# Changes to a minibinder against an Lrp/AsnC family regulator

A tryptophan at the very end of the target chain marks one edge of the binding site, which continues along a strand and across a neighbouring helix. The target is an Lrp/AsnC family transcriptional regulator from Chloroflexota, and the binder is a helical minibinder of 67 residues.

Target sequence: MINAYLLIDAEPARLQDLVEELADMKLDHTVVKSVHAVAGQFNLIAYVEAPSVPELGECVTQGIAEAVGIRRIETNIVIW

Starting binder: MNIYERIVMILEGIQISEFATEEMKEEAREIAEELKEAVRNGDDEKYDEALERAIELIREFARKFSQ

Computed backbone of the complex, before any changes:
């Protein structure tokens, strides 16, 4: 399994809905394990788990980045 | 799974990812081979050098699906 922290800049008006939408998101066995709206330079942090590096890429680009209100995603792959 | 095994797995994933450039795939292959050789030979200095390069490549690769 491959894990990543996604640091997200999202439209503030969408934050409550995005937390729920992302928490329920699944693509090719990739799971959003947690997602929280936060007070910081980014306003959403999601923790995801994918079976492989290619599937992680699909989750981010075809799943999460497609949600309305997502402006920027910084992907931090867990190495340990 | 230890850090060595996880890094090699990620490097192998980069080699087959459509988000990696051909340059990134070749670099991932080379680093994975260097890590495996260093472990085989017990060469801690080469292991540390290859590990540092691997972490940097993984960071660069992750930018491919950051926006």
């Amino acid at each position: 399994m491959i894990n990543a922290y996604l640091l997200i800049d999202a439209e503030p008006a969408r934050l409550q809905d995005l937390v729920e939408e992302l928490a329920d998101m699944k693509l090719d066995h990739t799971v959003v394990k947690s997602v929280h709206a936060v007070a910081g330079q980014f306003n959403l942090i999601a923790y995801v788990e994918a079976p492989s590096v290619p599937e992680l890429g699909e989750c981010v680009t075809q799943g999460i980045a497609e949600a309305v209100g997502i402006r920027r995603i910084e992907t931090n792959i867990v190495i340990w | 799974m230890n850090i060595y095994e996880r890094i090699v797995m990620i490097l192998e994933g980069i080699q087959i990812s459509e988000f990696a450039t051909e340059e990134m795939k070749e670099e991932a292959r080379e680093i994975a081979e260097e890590l495996k050789e260093a472990v085989r030979n017990g060469d801690d200095e080469k292991y540390d050098e290859a590990l540092e390069r691997a972490i940097e490549l993984i960071r660069e690769f992750a930018r491919k699906f950051s926006q």

Every structure and effect described here comes from computational prediction, not from measurement. Each step alters the parent, the best design up to that point.

## Step 1: F61Y

As a result of F61Y, predicted affinity is neither gained nor lost. In binder helix 3, tyrosine keeps the phenylalanine's packing on target V53 and I77 and adds a hydrogen bond to the V53 backbone. Other contacts shift, with no net benefit, and the change is dropped.

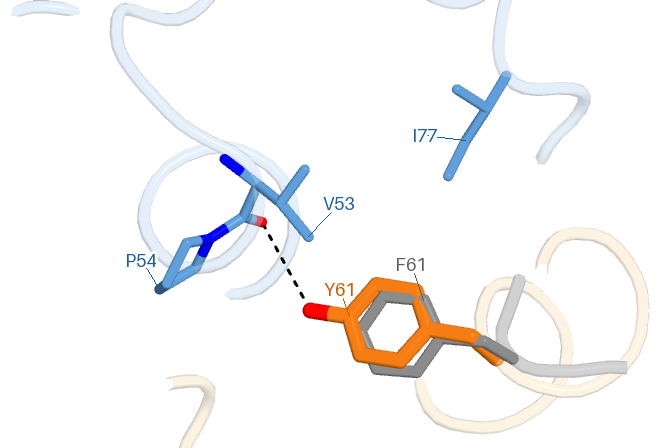
F61Y beside target V53, P54 and I77, with the old side chain gray, the new one orange and target residues blue. These views use one predicted model apiece and draw its polar contacts as dashes; the text goes by what most predictions agree on, which may be fewer bonds.

## Step 2: G13M, F61M and A62H

For G13M, F61M and A62H together, predicted binding is lower, and no reliable pose emerges. In the parent, which stays, G13 grazes target V53 and P54, F61 meets target V53 and I77, and A62 rests on target T75 and I77. Larger residues at 13 and 62 may crowd the interface, but no change is isolated.

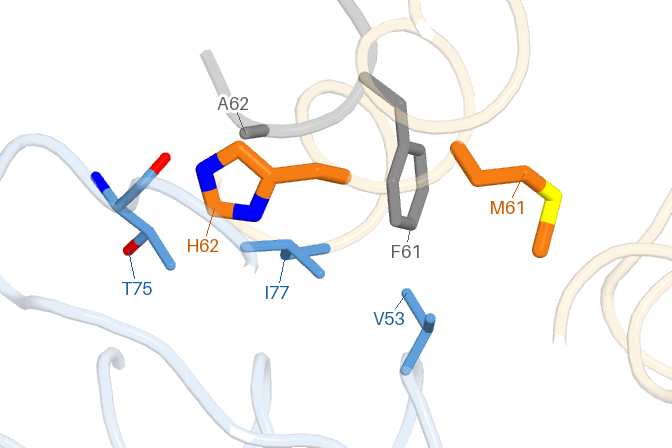
A62H and F61M near target V53, T75 and I77.

## Step 3: F65I

Introducing F65I is predicted to raise binding, and the variant becomes the parent. At the end of helix 3, isoleucine still packs against target L56, G57 and T75, but gives up target V60 and a backbone hydrogen bond to T75. Binder F19 gains target E58 and binder Q67 gains target A65, so the smaller hydrophobe may let its surroundings settle closer.

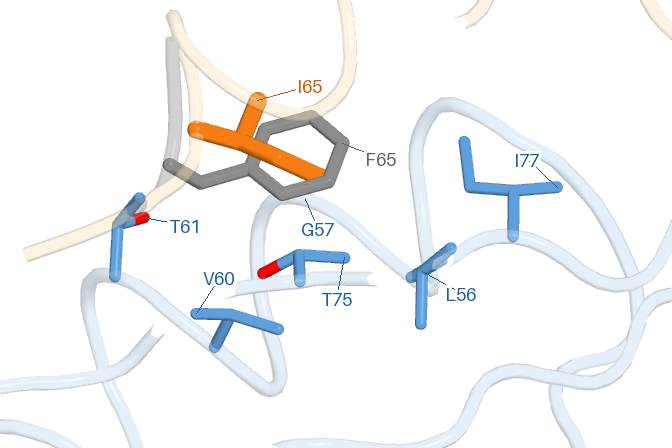
F65I among target L56, G57, V60 and T75.

## Step 4: R6L

The modelled outcome of R6L is a loss of engagement, so arginine stays. From helix 1, R6 hydrogen-bonds to the backbone of target M1 and lies against target I79, whereas the leucine variant cannot be placed with confidence. Arginine's reach or polar tip may matter here.

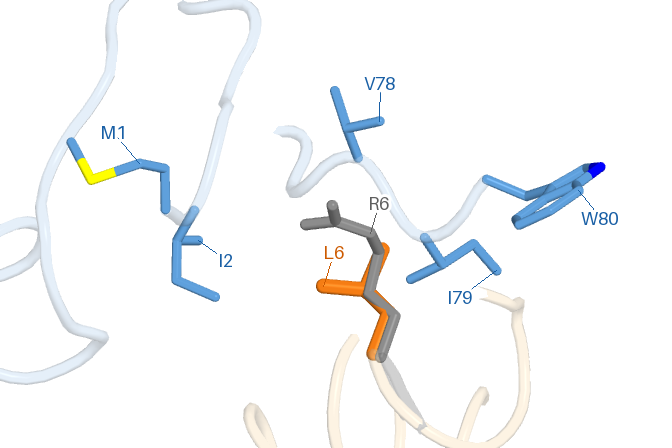
R6L near target M1, I2, I79 and W80.

## Step 5: I14Y, I16L and Q67V

The predicted affinity of the I14Y, I16L and Q67V variant comes out behind the parent's, and it is set aside. Position 14 only brushes target V53 with either residue, while L16 largely loses the packing of I16 on target P54. V67 trades packing on target I73 for T61 and keeps its backbone hydrogen bond. The looser fit at 16 is one possible cause.

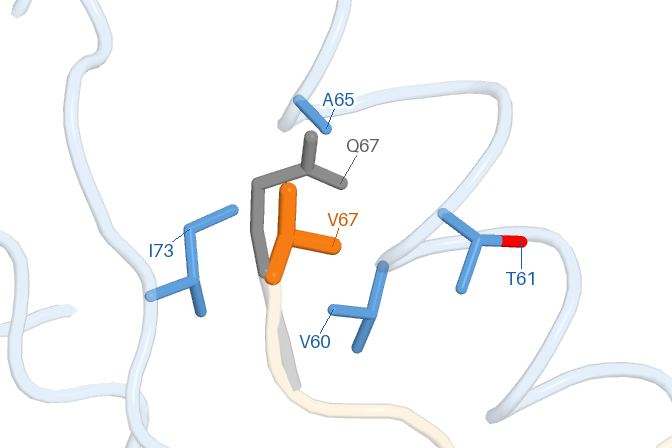
Q67V beside target V60, T61, A65 and I73.

## Step 6: F19R

The F19R variant is expected to engage the target about as strongly as the parent and is not kept. The loop phenylalanine covers target G57, E58 and T61; arginine retains T61 and forms a salt bridge with E58. Packing lost at binder I65 and Q67 may offset the new charge pair.

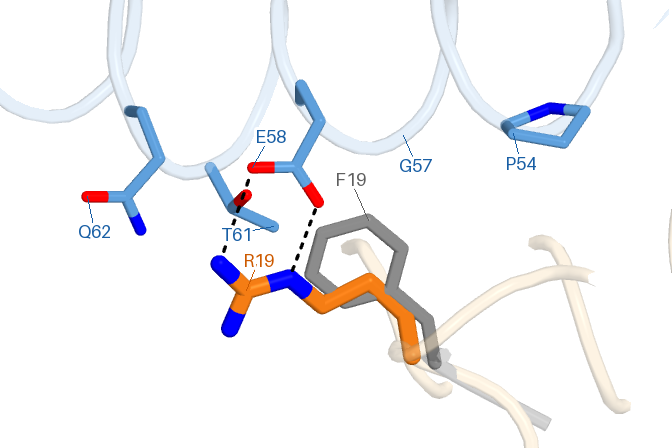
F19R near target G57, E58 and T61.

## Step 7: I3P, R6F and F19K

As a result of I3P, R6F and F19K, much predicted affinity is lost, and the parent stands. The original residues contact target W80, M1 and I79 and the helix around E58; the variant has no dependable pose. Proline may disturb helix 1, and losing R6 echoes step 4, but the effects cannot be separated.

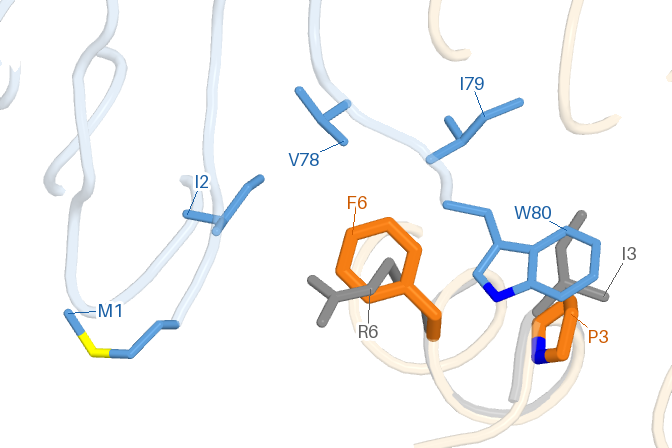
R6F and I3P, laid onto the parent's pose, near target M1, I79 and W80.

## Step 8: I3V

For I3V, computed binding is steady, and isoleucine stays. Both side chains lean on target W80 from the start of helix 1, suggesting that the extra carbon contributes little.

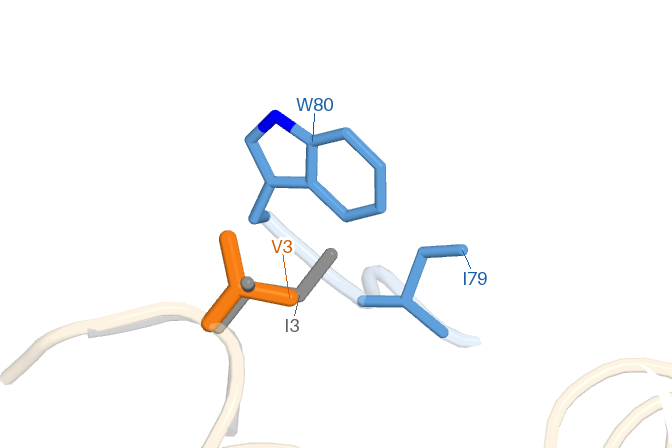
I3V beside target I79 and W80.

## Step 9: M9N, I55Y and I65S

Introducing M9N, I55Y and I65S is predicted to lower binding sharply, leaving the pose uncertain and the parent in place. Beforehand, M9 skims target M1, I55 meets target I79, and I65 covers target L56, G57 and T75. Small, polar serine probably fills that last patch poorly, though the other changes may contribute.

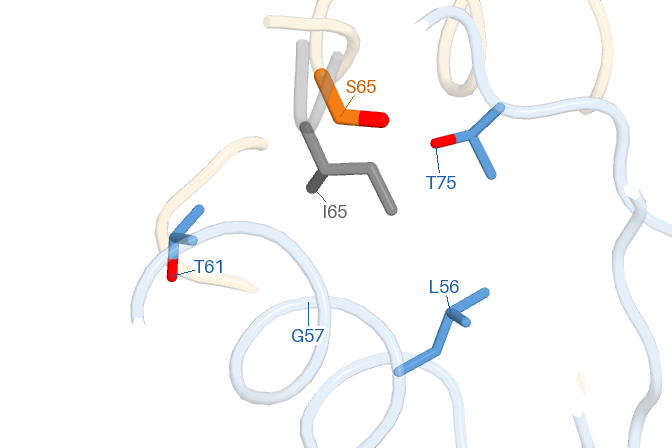
I65S among target L56, G57, T61 and T75.

## Step 10: L51K

The predicted outcome of L51K is an improvement, and it is carried forward. Neither residue holds a steady target contact from this helix 3 position, and binder I7 loses its packing on target I79. The contacts do not explain the gain.

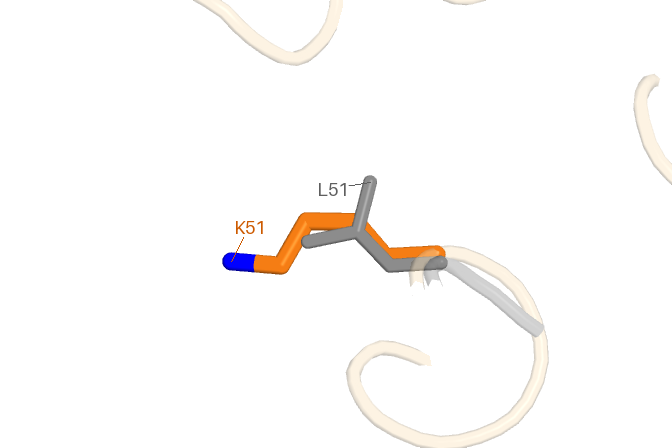
L51K, with no target residue close enough to draw.

## Step 11: Q67V

The modelled affinity of the Q67V variant comes out even, so the parent is retained. The terminal valine loses packing on target I73 but keeps target T61 and A65, and binder I65 gains a backbone hydrogen bond to target T75. The bond between position 67 and target I73 joins backbones, which may explain the tolerance.

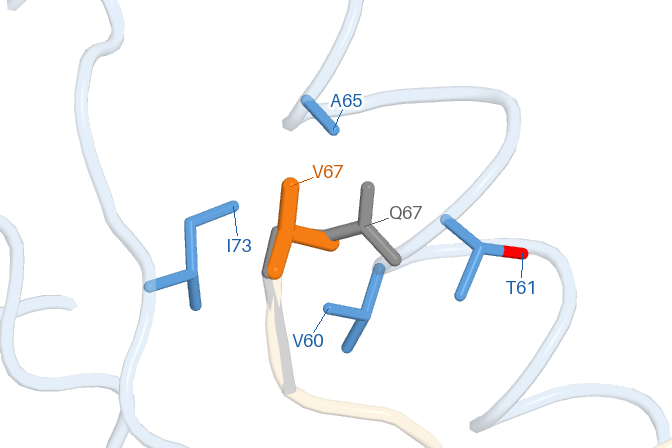
Q67V near target V60, T61, A65 and I73.

## Step 12: I3T, E18R and Q67V

The I3T, E18R and Q67V variant is predicted to engage the target more strongly than the parent, which it replaces. In the loop, E18 sits near the like charge of target E58, whereas R18 forms a salt bridge with it. T3 still touches target W80, and V67 behaves as in step 11. Turning repulsion into attraction is the likeliest benefit, though this step does not isolate it. Among other shifts, binder I55 reaches target W80 and binder R6 loses its hydrogen bond to target M1, so that bond appears dispensable.

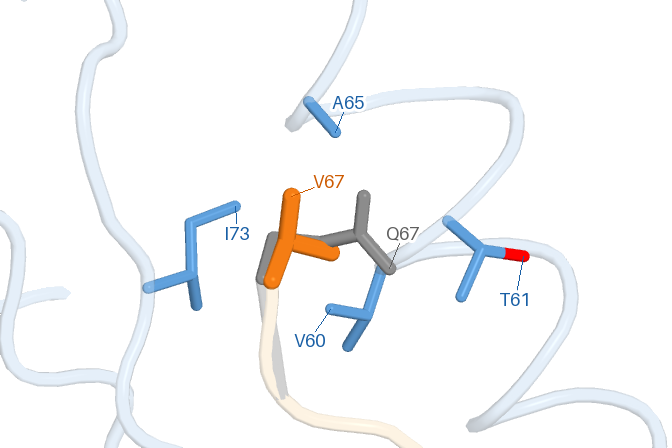
Q67V with target V60, T61, A65 and I73.

## Step 13: G13A and V67A

As a result of G13A and V67A, predicted affinity falls steeply, no trustworthy pose remains, and neither is kept. G13 in helix 1 lies just within reach of target V53 and P54, where even a methyl group may be too much. Alternatively, alanine at 67 may be too short to replace valine against target T61 and A65.

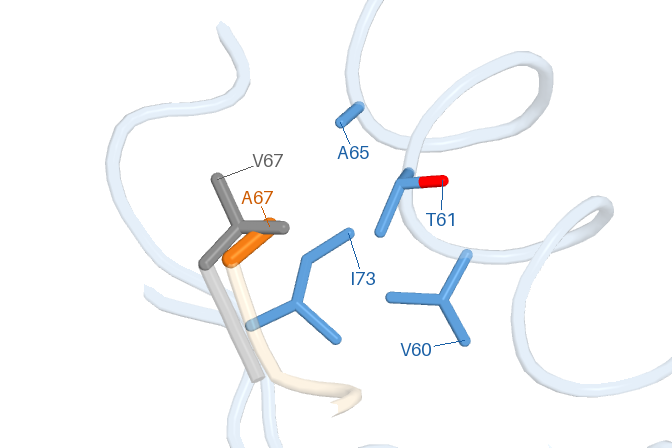
V67A beside target V60, T61, A65 and I73.

## Step 14: R6A, I14V and F61A

For R6A, I14V and F61A, computed binding is far lower, and the parent stays. The changes shorten side chains that rest on target I79 (R6) and target V53 (F61 and, marginally, I14). The variant's placement is unreliable, plausibly because so much packing surface disappears at once.

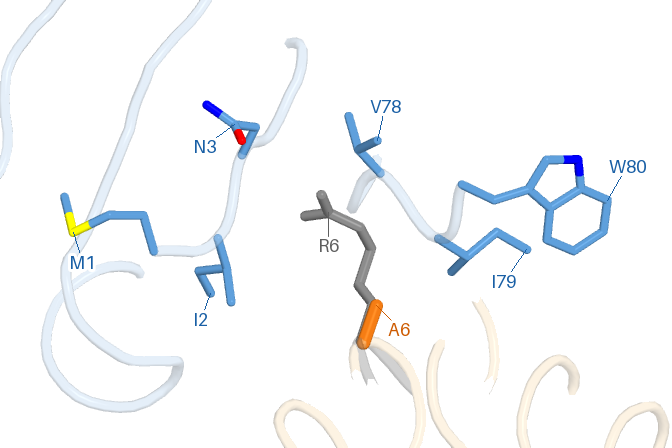
R6A, laid onto the parent's pose, near target M1, I2, I79 and W80.

## Step 15: R18N

Introducing R18N is expected to lower binding, so R18 remains. The short, neutral asparagine loses the salt bridge with target E58 and finds no lasting contact instead. This single change supports the value of a long, positive side chain here.

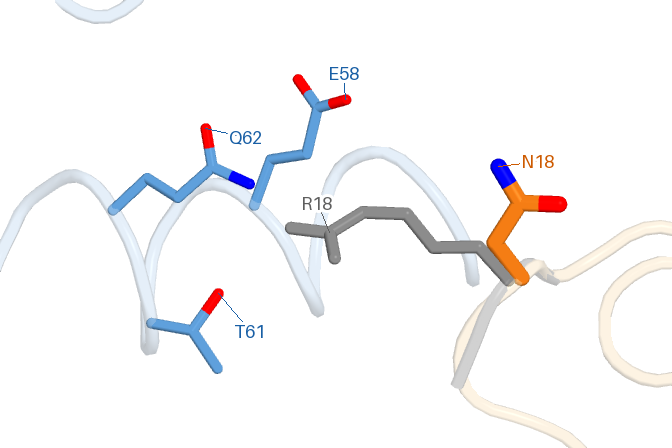
R18N near target E58, T61 and Q62.

## Step 16: I55V and F61Y

The modelled outcome of I55V with F61Y is an improvement, and both are carried forward. V55 keeps target I79 and W80, while Y61 adds packing on target I77 and a hydrogen bond to the target V53 backbone. Binder I7 and K51 now reach target W80, and binder S17 replaces I16 against target P54. Since F61Y alone makes no difference in step 1, the gain may depend on V55 or on the altered parent.

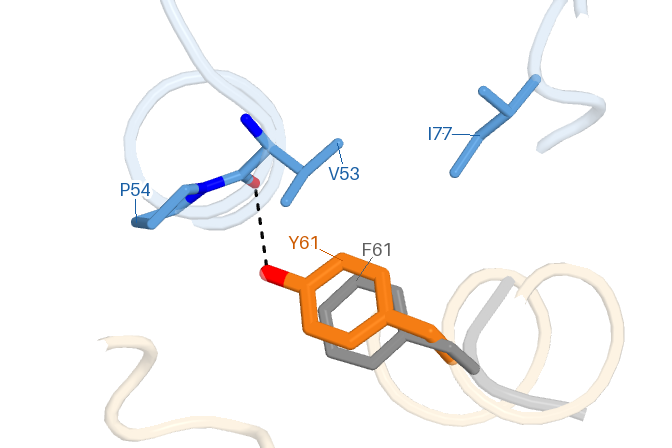
F61Y beside target V53, P54 and I77.

## Step 17: R6M, G13Y and F19N

The predicted affinity of the R6M, G13Y and F19N variant comes out far behind, with no credible pose, and it is discarded. The changes replace R6 on target I79, remove the ring covering target G57, E58 and T61, and add bulk near target V53 and P54. Every replacement of G13 so far accompanies a loss, which suggests crowding, but none is tested alone.

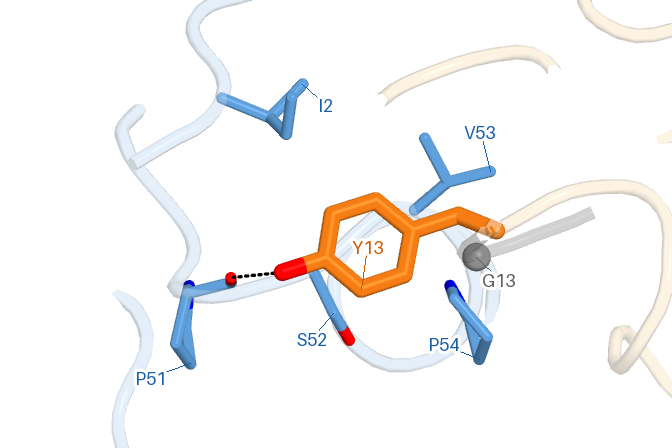
G13Y near target I2, P51, V53 and P54.

## Step 18: N2S, E12D and E56P

The N2S, E12D and E56P variant is predicted to engage the target more strongly than the parent and is kept. None of these positions contacts the target steadily, before or after. Binder A62 regains packing on target T75, while binder I65 loses its backbone hydrogen bond there. Proline might adjust the path of helix 3, but the contacts leave the gain unexplained.

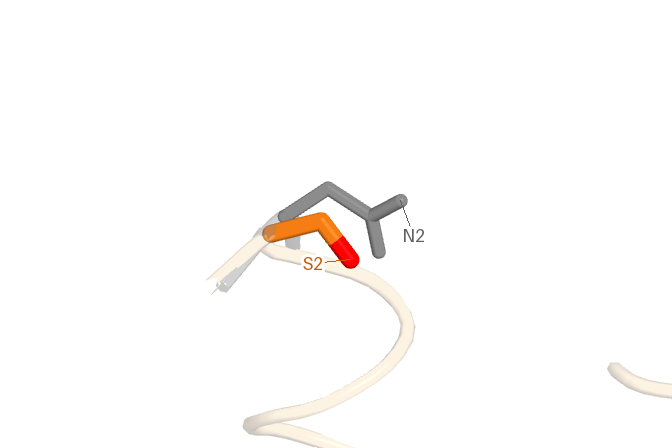
N2S, with no target residue close enough to draw.

## The final design and the target's preferences

The best design overall comes from step 18, with a confidently modelled interface and far better predicted binding than the start. It carries N2S, I3T, E12D, E18R, L51K, I55V, E56P, F61Y, F65I and Q67V.

Final binder: MSTYERIVMILDGIQISRFATEEMKEEAREIAEELKEAVRNGDDEKYDEAKERAVPLIREYARKISV

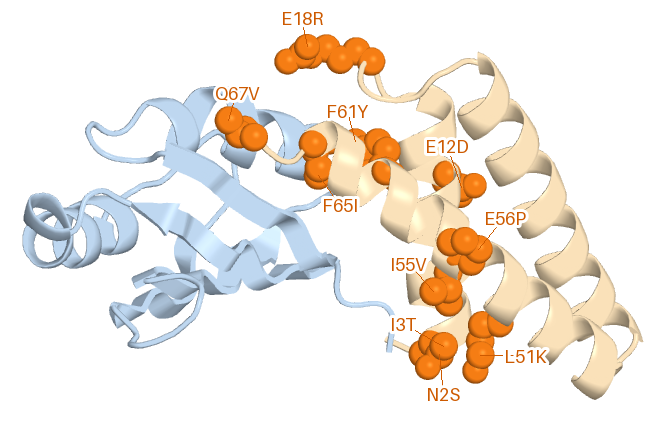
The final complex, with the target pale blue, the binder pale orange and side chains that differ from the start as orange spheres.

The predictions favor a largely hydrophobic face, with binder I7, V55, I58 and A62 along target T75, I77, I79 and W80, flanked by binder T3, R6 and K51. They favor an aromatic ring at 61 against target V53, isoleucine over phenylalanine at 65, and arginine at 18 opposite target E58. Position 19 accepts phenylalanine or arginine, and 67 glutamine or valine, with binder residues 66 and 67 hydrogen-bonding to the target strand's backbone.

They disfavor replacing R6 or giving up the salt bridge at 18. On the weaker evidence of combined changes, they also disfavor any side chain at 13, added bulk at 62, and very small residues at 61, 65 or 67.